Nanobody substitutions against a copper-ion-binding protein from Candidatus Accumulibacter

Target sequence: MGLTAASNRTGKYDGETAMETICIGVVGMRCQACVKSVSTVLKNLPGVSQVEVSLEASQARITYDPKVASVADFATAIDEAGFANS

Starting nanobody (VHH): DVQLQESGGGSVQAGGSLTLSCTASGLSSRHNLIGWYRQAPGKERELIATIAYNGITFYKDSVQGRFIITRDNTGDNTKSTVTLQMNRLKPEDTAVYYCNTEDYRRGEETWGQGTRVTVSS

Predicted complex (target, then binder):
């Protein structure tokens, strides 16, 4: 059986189809290009419906479907795109 | 194996502040998030704030600006201390707060035992 746990994001969020909003901050990095680049990568992920950028605050506000995407997916995408000093 | 040591918490009046701390040891890579979820009685556990190794932060929108998460890593990548400064606390912030680590490459998680936070009106 293909594990629903292996492919799913639904294990942590059992609610209805409500979108959730998180704020992503680039602590210690004050580069406007970094915020825009992170926003672009996240906009392309499945489950993300909106990304609002505040260059002044070095933040992006992400609206997403928690049944499809998770913060782990966001962190993975940022790492794979090479924006972090990982 | 990852091990978590949590501290902080307690009771405070509305408008007050508390600091939670979580030290994660036995980390095997840089590909992890360390942060906090909370659960109030009768409610689902919800993400509050988490922070990646490189300092990128993720906040639930409703706590952004009130809660500040920071992370201090050892040079060998095996240990991190994460701190959650909770300001302007409200009665609705009352919950058990759980430290969580997630290796997002391996899909492995570790949960702390939980720390009670009570905010009185």
């Amino acid at each position: 059986m293909g594990l629903t746990a292996a492919s799913n994001r639904t294990g942590k969020y059992d609610g209805e189809t409500a979108m959730e909003t998180i704020c992503i901050g680039v602590v210690g990095m004050r580069c406007q290009a970094c915020v825009k680049s992170v926003s672009t990568v996240l906009k392309n992920l499945p489950g993300v419906s909106q990304v609002e950028v505040s260059l002044e605050a070095s933040q992006a506000r992400i609206t997403y479907d928690p049944k499809v995407a998770s913060v782990a997916d966001f962190a993975t995408a940022i790492d794979e795109a090479g924006f972090a000093n990982s | 194996d990852v091990q978590l040591q949590e501290s902080g918490g307690g009771s405070v009046q509305a408008g007050g502040s508390l600091t939670l701390s979580c030290t994660a040891s036995g980390l095997s890579s840089r590909h992890n998030l360390i942060g906090w979820y909370r659960q109030a009685p009768g409610k689902e556990r919800e993400l509050i704030a988490t922070i990646a190794y490189n300092g990128i932060t993720f906040y639930k929108d409703s706590v952004q600006g009130r809660f500040i998460i920071t992370r201090d890593n050892t040079g060998d990548n095996t240990k991190s201390t994460v701190t959650l400064q909770m300001n302007r606390l409200k009665p609705e912030d009352t919950a058990v707060y759980y430290c969580n680590t997630e290796d997002y490459r391996r899909g492995e998680e570790t949960w702390g035992q939980g720390t009670r936070v009570t905010v009185s009106s």

The target site combines a strand (T21 to G25), a helical face (V71 to D79) and nearby loops, including F83 and A84. In the starting design, the binder's CDR2 pairs with the strand backbone, while CDR1 and CDR3 meet the helix. Numbering is sequential along each chain rather than by an antibody scheme. All structures and outcomes here are computed, and none comes from an experiment.

The L33->Y + N54->W + Y59->I mutant is predicted to hurt binding badly. Beforehand, the binder's L33 (CDR1) rests on target V71 and A75, its N54 (CDR2) lies against target A84, and its Y59 (CDR2) makes a backbone hydrogen bond with target C23. The mutant has no reliable pose. The new rings may crowd the interface, but no single substitution can be blamed.

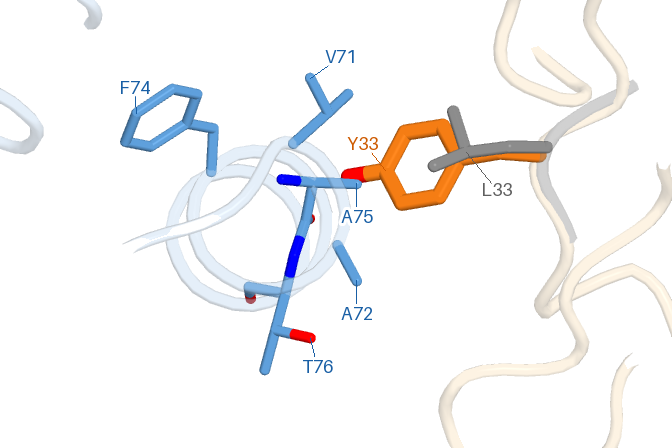
L33->Y is overlaid on the earlier pose near target V71 and A75, with the old side chain gray, the new one orange and target residues blue. In every panel, a dashed line is a polar contact in that particular model; the text goes by what most predictions agree on, which may be fewer bonds.

With I56->F, the design is predicted to outperform the starting nanobody. Isoleucine at this CDR2 position contacts target I78, whereas phenylalanine also reaches V26, V38 and F83, plausibly filling more of a hydrophobic patch. The binder's N54 gains a hydrogen bond to target D79, and its E44 no longer sits near the like charge of target D14. This becomes the best design so far.

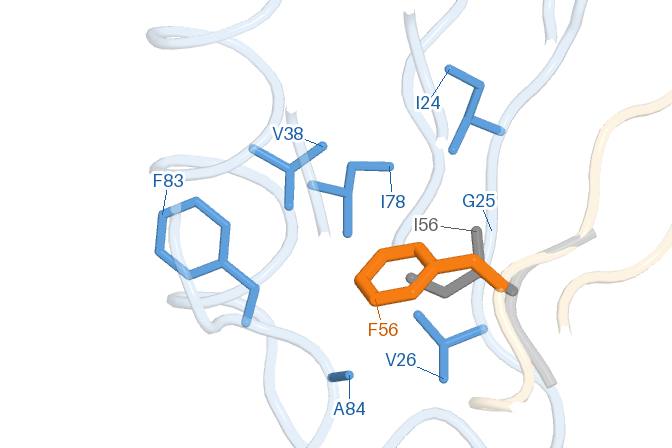
I56->F is shown with target V26, V38, I78 and F83.

Predicted binding with H31->Y worsens sharply. Histidine at this CDR1 position hydrogen-bonds to target D79 in the best design so far, and the tyrosine mutant cannot be placed with confidence. The larger ring may disrupt that bond in this background.

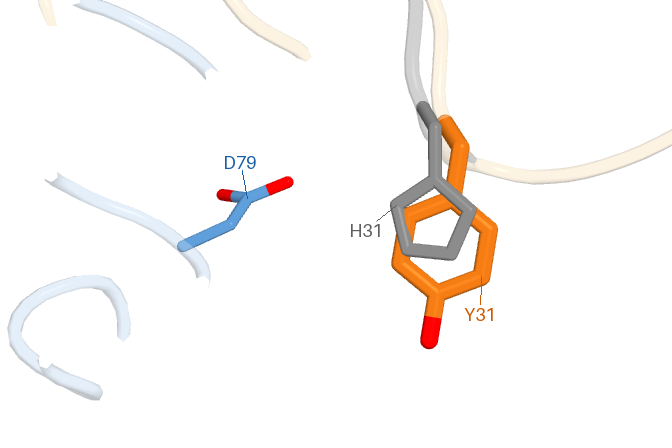
H31->Y is overlaid on the earlier pose beside target D79.

The CDR2 change I51->L + T57->V + Y59->F weakens predicted binding greatly. The binder's I51 only grazes target V27, but its T57 and Y59 pair with the backbone of target G25 and C23. No dependable pose emerges. Valine lacks the hydroxyl with which threonine makes a further bond to G25, one possible cause that this mutant does not isolate.

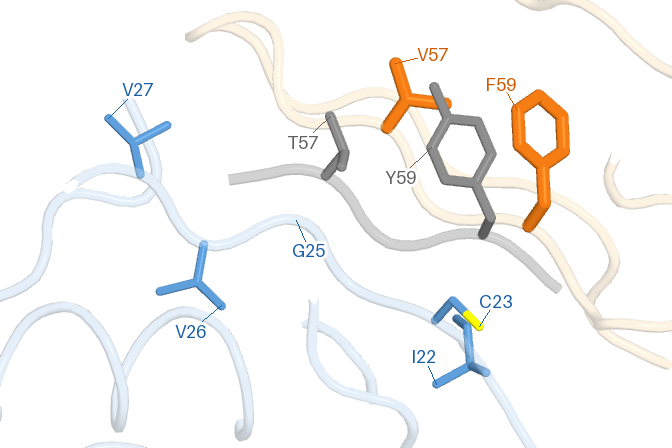
T57->V + Y59->F is shown by target C23 and G25.

The set A52->L + F56->I + E102->L is computed to beat the best design so far. In CDR2, L52 lightly touches target A75 and I78 where alanine had no steady contact, and the restored I56 lies against target V26 and M29. In CDR3, L102 settles on target A72, a nonpolar surface that glutamate only brushed.

The binder's N54 switches its hydrogen bond from target D79 to the F83 backbone, and its R105 forms a salt bridge with D79. Binder F58 trades target A75 for F74, while binder G55 loses a backbone bond to target V27. Credit cannot be divided from this mutant alone, and all three substitutions carry forward.

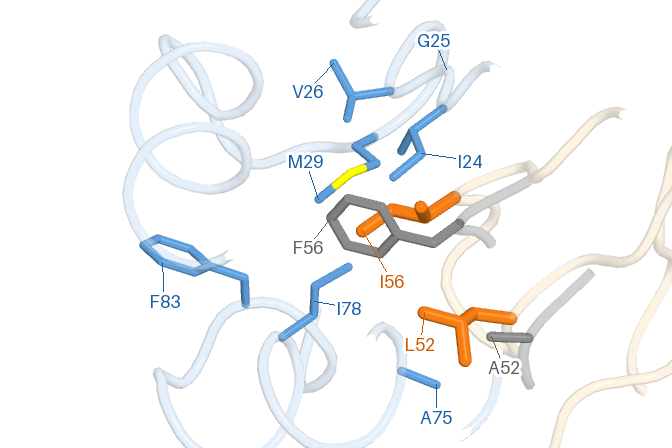
F56->I + A52->L is shown with target V26, M29, A75 and I78.

Modelled binding with N54->I + F58->S + Y59->W falls steeply, and no trustworthy pose remains. Isoleucine cannot reproduce N54's side-chain bond to the target F83 backbone, and tryptophan adds bulk where binder Y59 pairs with target C23. Serine removes the F58 ring from among target I22, I24, V71, F74 and I78, probably leaving a hydrophobic hollow unfilled.

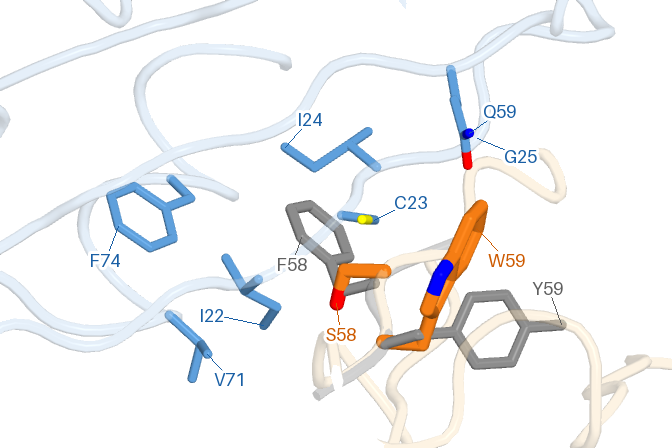
F58->S + Y59->W is shown near target I22, C23, I24 and F74.

The F58->W substitution is predicted to hurt binding severely. Phenylalanine sits between the target's strand and helix, and the tryptophan mutant finds no convincing pose. The space probably suits a single ring better than the larger indole.

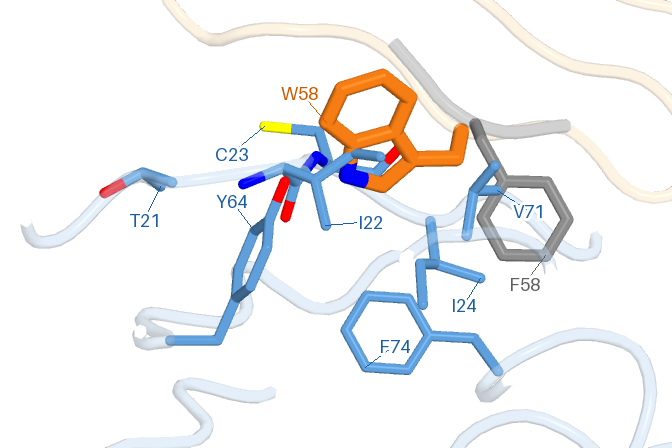
F58->W is overlaid on the earlier pose among target I22, I24, V71 and F74.

The CDR2 set T50->V + L52->Y + N54->W ranks far below the best design so far in predicted binding. The binder's T50 just reaches target V71, L52 skims target A75 and I78, and N54 bonds to the target F83 backbone. With the mutant's placement uncertain, crowding by the aromatic rings and loss of that bond are only candidate explanations.

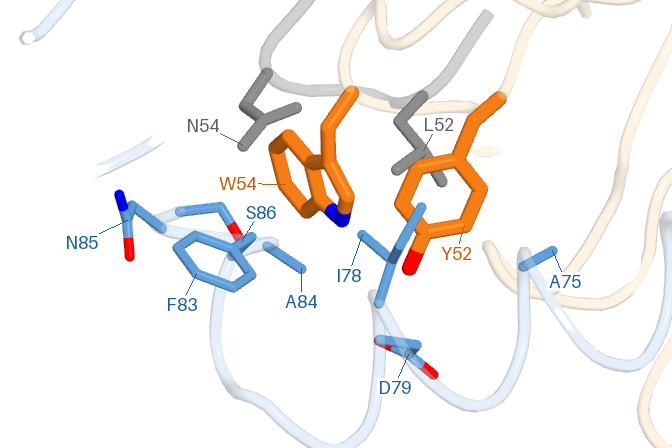
N54->W + L52->Y is shown near target A75, I78, F83 and A84.

Binding with T57->H is expected to worsen. Histidine keeps the backbone pairing with target G25 and lies against it, but loses threonine's additional hydrogen bond. The binder's I56 also loses target M29, and its F58 loses target V71 and I78. The small hydroxyl side chain seems to help seat this stretch of CDR2.

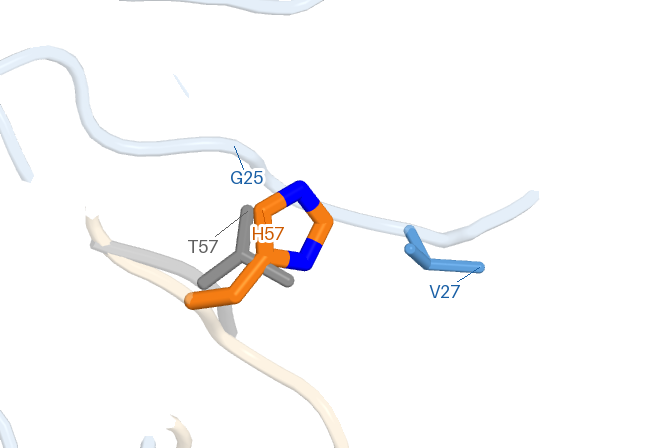
T57->H is shown beside target G25 and V27.

The N54->I + F58->S + Y104->G change does great harm to predicted binding and leaves no credible pose. Besides altering the CDR2 contacts described above, it removes a CDR3 tyrosine that covers target A75, T76 and D79 and hydrogen-bonds to D79. Any of these losses could contribute.

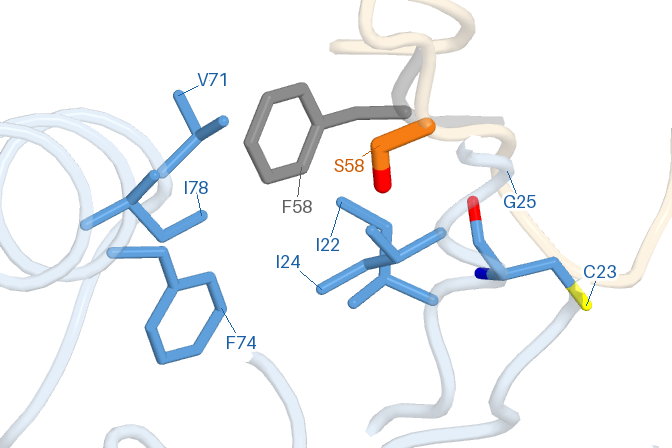
F58->S is overlaid on the earlier pose near target I22, I24, V71, F74 and I78.

With L33->M, the design is predicted to underperform the best design so far. Methionine keeps target V71 but contacts A72 in place of A75. Although binder L52 now rests on A75, binder L102 loses A72, I56 loses target M29 and F58 loses target I78. The unbranched chain apparently disturbs the packing of its neighbours.

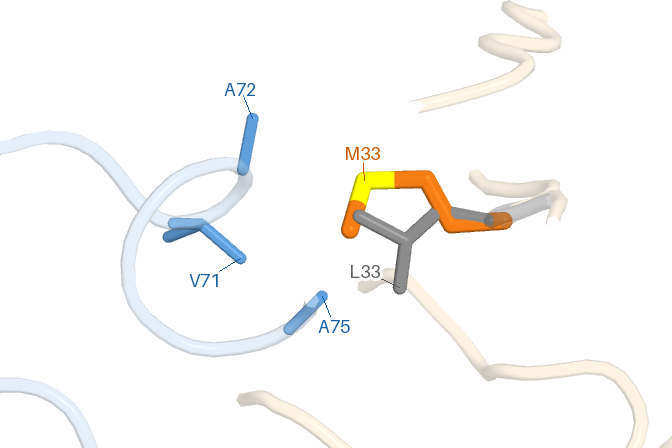
L33->M is shown with target V71, A72 and A75.

Predicted binding with L33->V drops greatly. The shorter valine retains target V71 but misses A75, and new contacts from binder L52 and I56 to target I78 do not compensate. Both methionine and valine lose A75, suggesting that leucine's reach and shape matter here.

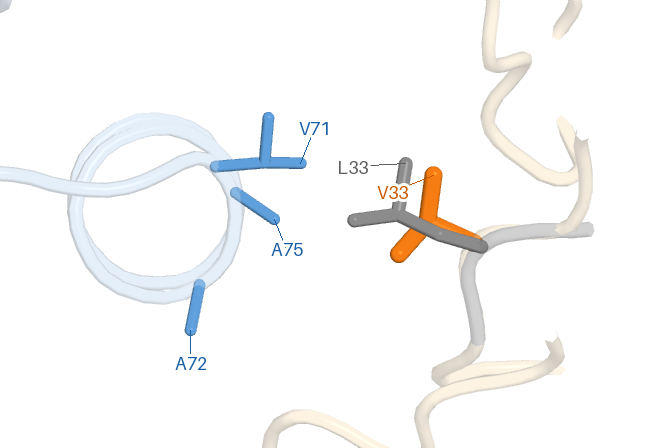
L33->V is shown with target V71, A72 and A75.

The L52->A reversion is predicted to hurt binding heavily. Alanine gives up leucine's light touch on target A75 and I78, and binder I56 loses target M29. These small contact changes do not fully explain so large a drop, but the mutant shows that L52 matters in this background.

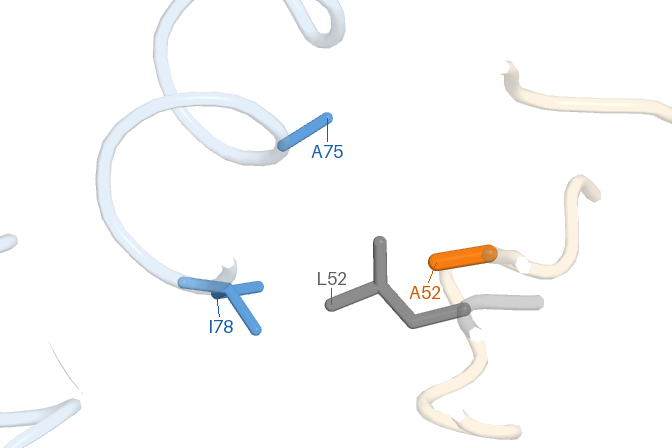
L52->A is shown beside target A75 and I78.

The set H31->Y + Y53->R + L102->E falls far short of the best design so far in modelled binding. Beforehand, binder H31 only brushes target D79, Y53 (CDR2) has no steady target contact, and L102 covers target A72. The mutant has no well-defined pose. Placing a charge against A72 may be costly, though arginine could also be responsible.

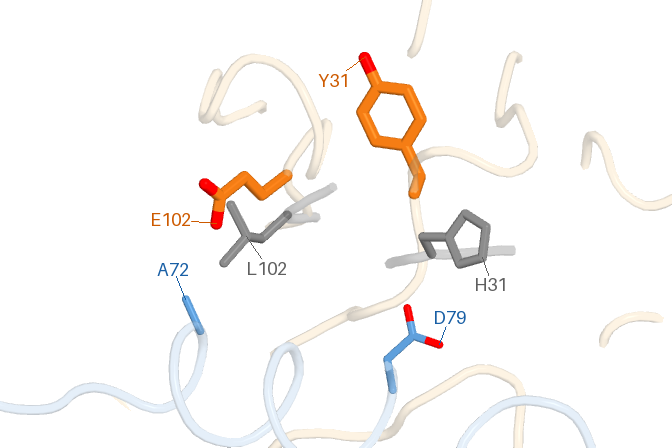
L102->E + H31->Y is overlaid on the earlier pose near target A72 and D79.

Predicted binding with H31->Y alone roughly holds, and the substitution is not kept. Tyrosine grazes target D79 and N85, while histidine grazes D79. The same substitution is very damaging in the earlier background, perhaps because H31 there supplies a hydrogen bond that it no longer makes here.

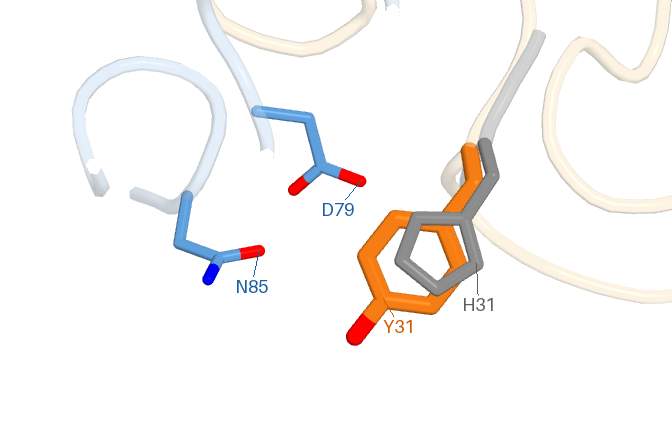
H31->Y is shown with target D79 and N85.

The T57->N + F58->G + R105->N change is computed to hurt binding drastically. It replaces the threonine bonded to target G25, removes the F58 ring and takes away the CDR3 charge paired with target D79. No reliable pose results, and the effects cannot be separated.

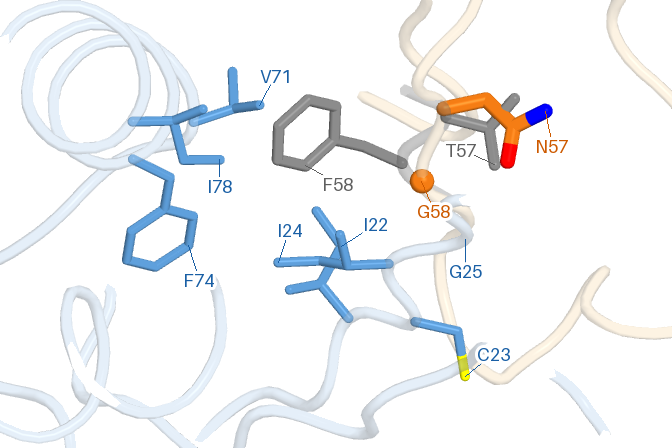
F58->G + T57->N is overlaid on the earlier pose near target I24, G25, V71 and F74.

The best design overall differs from the start by A52->L + E102->L, with position 56 back at isoleucine. Its predicted binding is far better than the start's, and its interface is modelled with confidence.

Final nanobody: DVQLQESGGGSVQAGGSLTLSCTASGLSSRHNLIGWYRQAPGKERELIATILYNGITFYKDSVQGRFIITRDNTGDNTKSTVTLQMNRLKPEDTAVYYCNTLDYRRGEETWGQGTRVTVSS

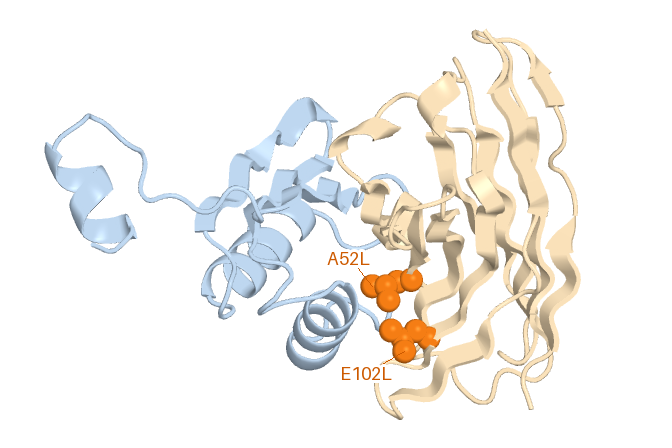
The final complex shows the target in pale blue, the binder in pale orange and side chains that differ from the start as orange spheres.

The predictions favor a binder whose CDR2 pairs with the target strand at C23 and G25, through binder Y59 and T57, with F58 filling the hydrophobic space between strand and helix. Along the helix they favor leucine at binder positions 33 and 52. The best design also has L102 on target A72, and Y104 and R105 supplying a hydrogen bond and a salt bridge to target D79, though no mutant tests these individually. It retains a polar N54 by the target F83 backbone, a hydrophobic residue at binder position 56, and framework contacts including binder L47 on target V71 and binder D61 paired with target R61.

The substitutions the predictions most clearly disfavor are tryptophan at binder position 58, histidine at 57, methionine or valine at 33, and alanine at 52 in the final background. Every combination that shrinks F58 or replaces N54 also fares poorly. Tyrosine at binder position 31 brings no predicted gain, and its cost depends on the surrounding design.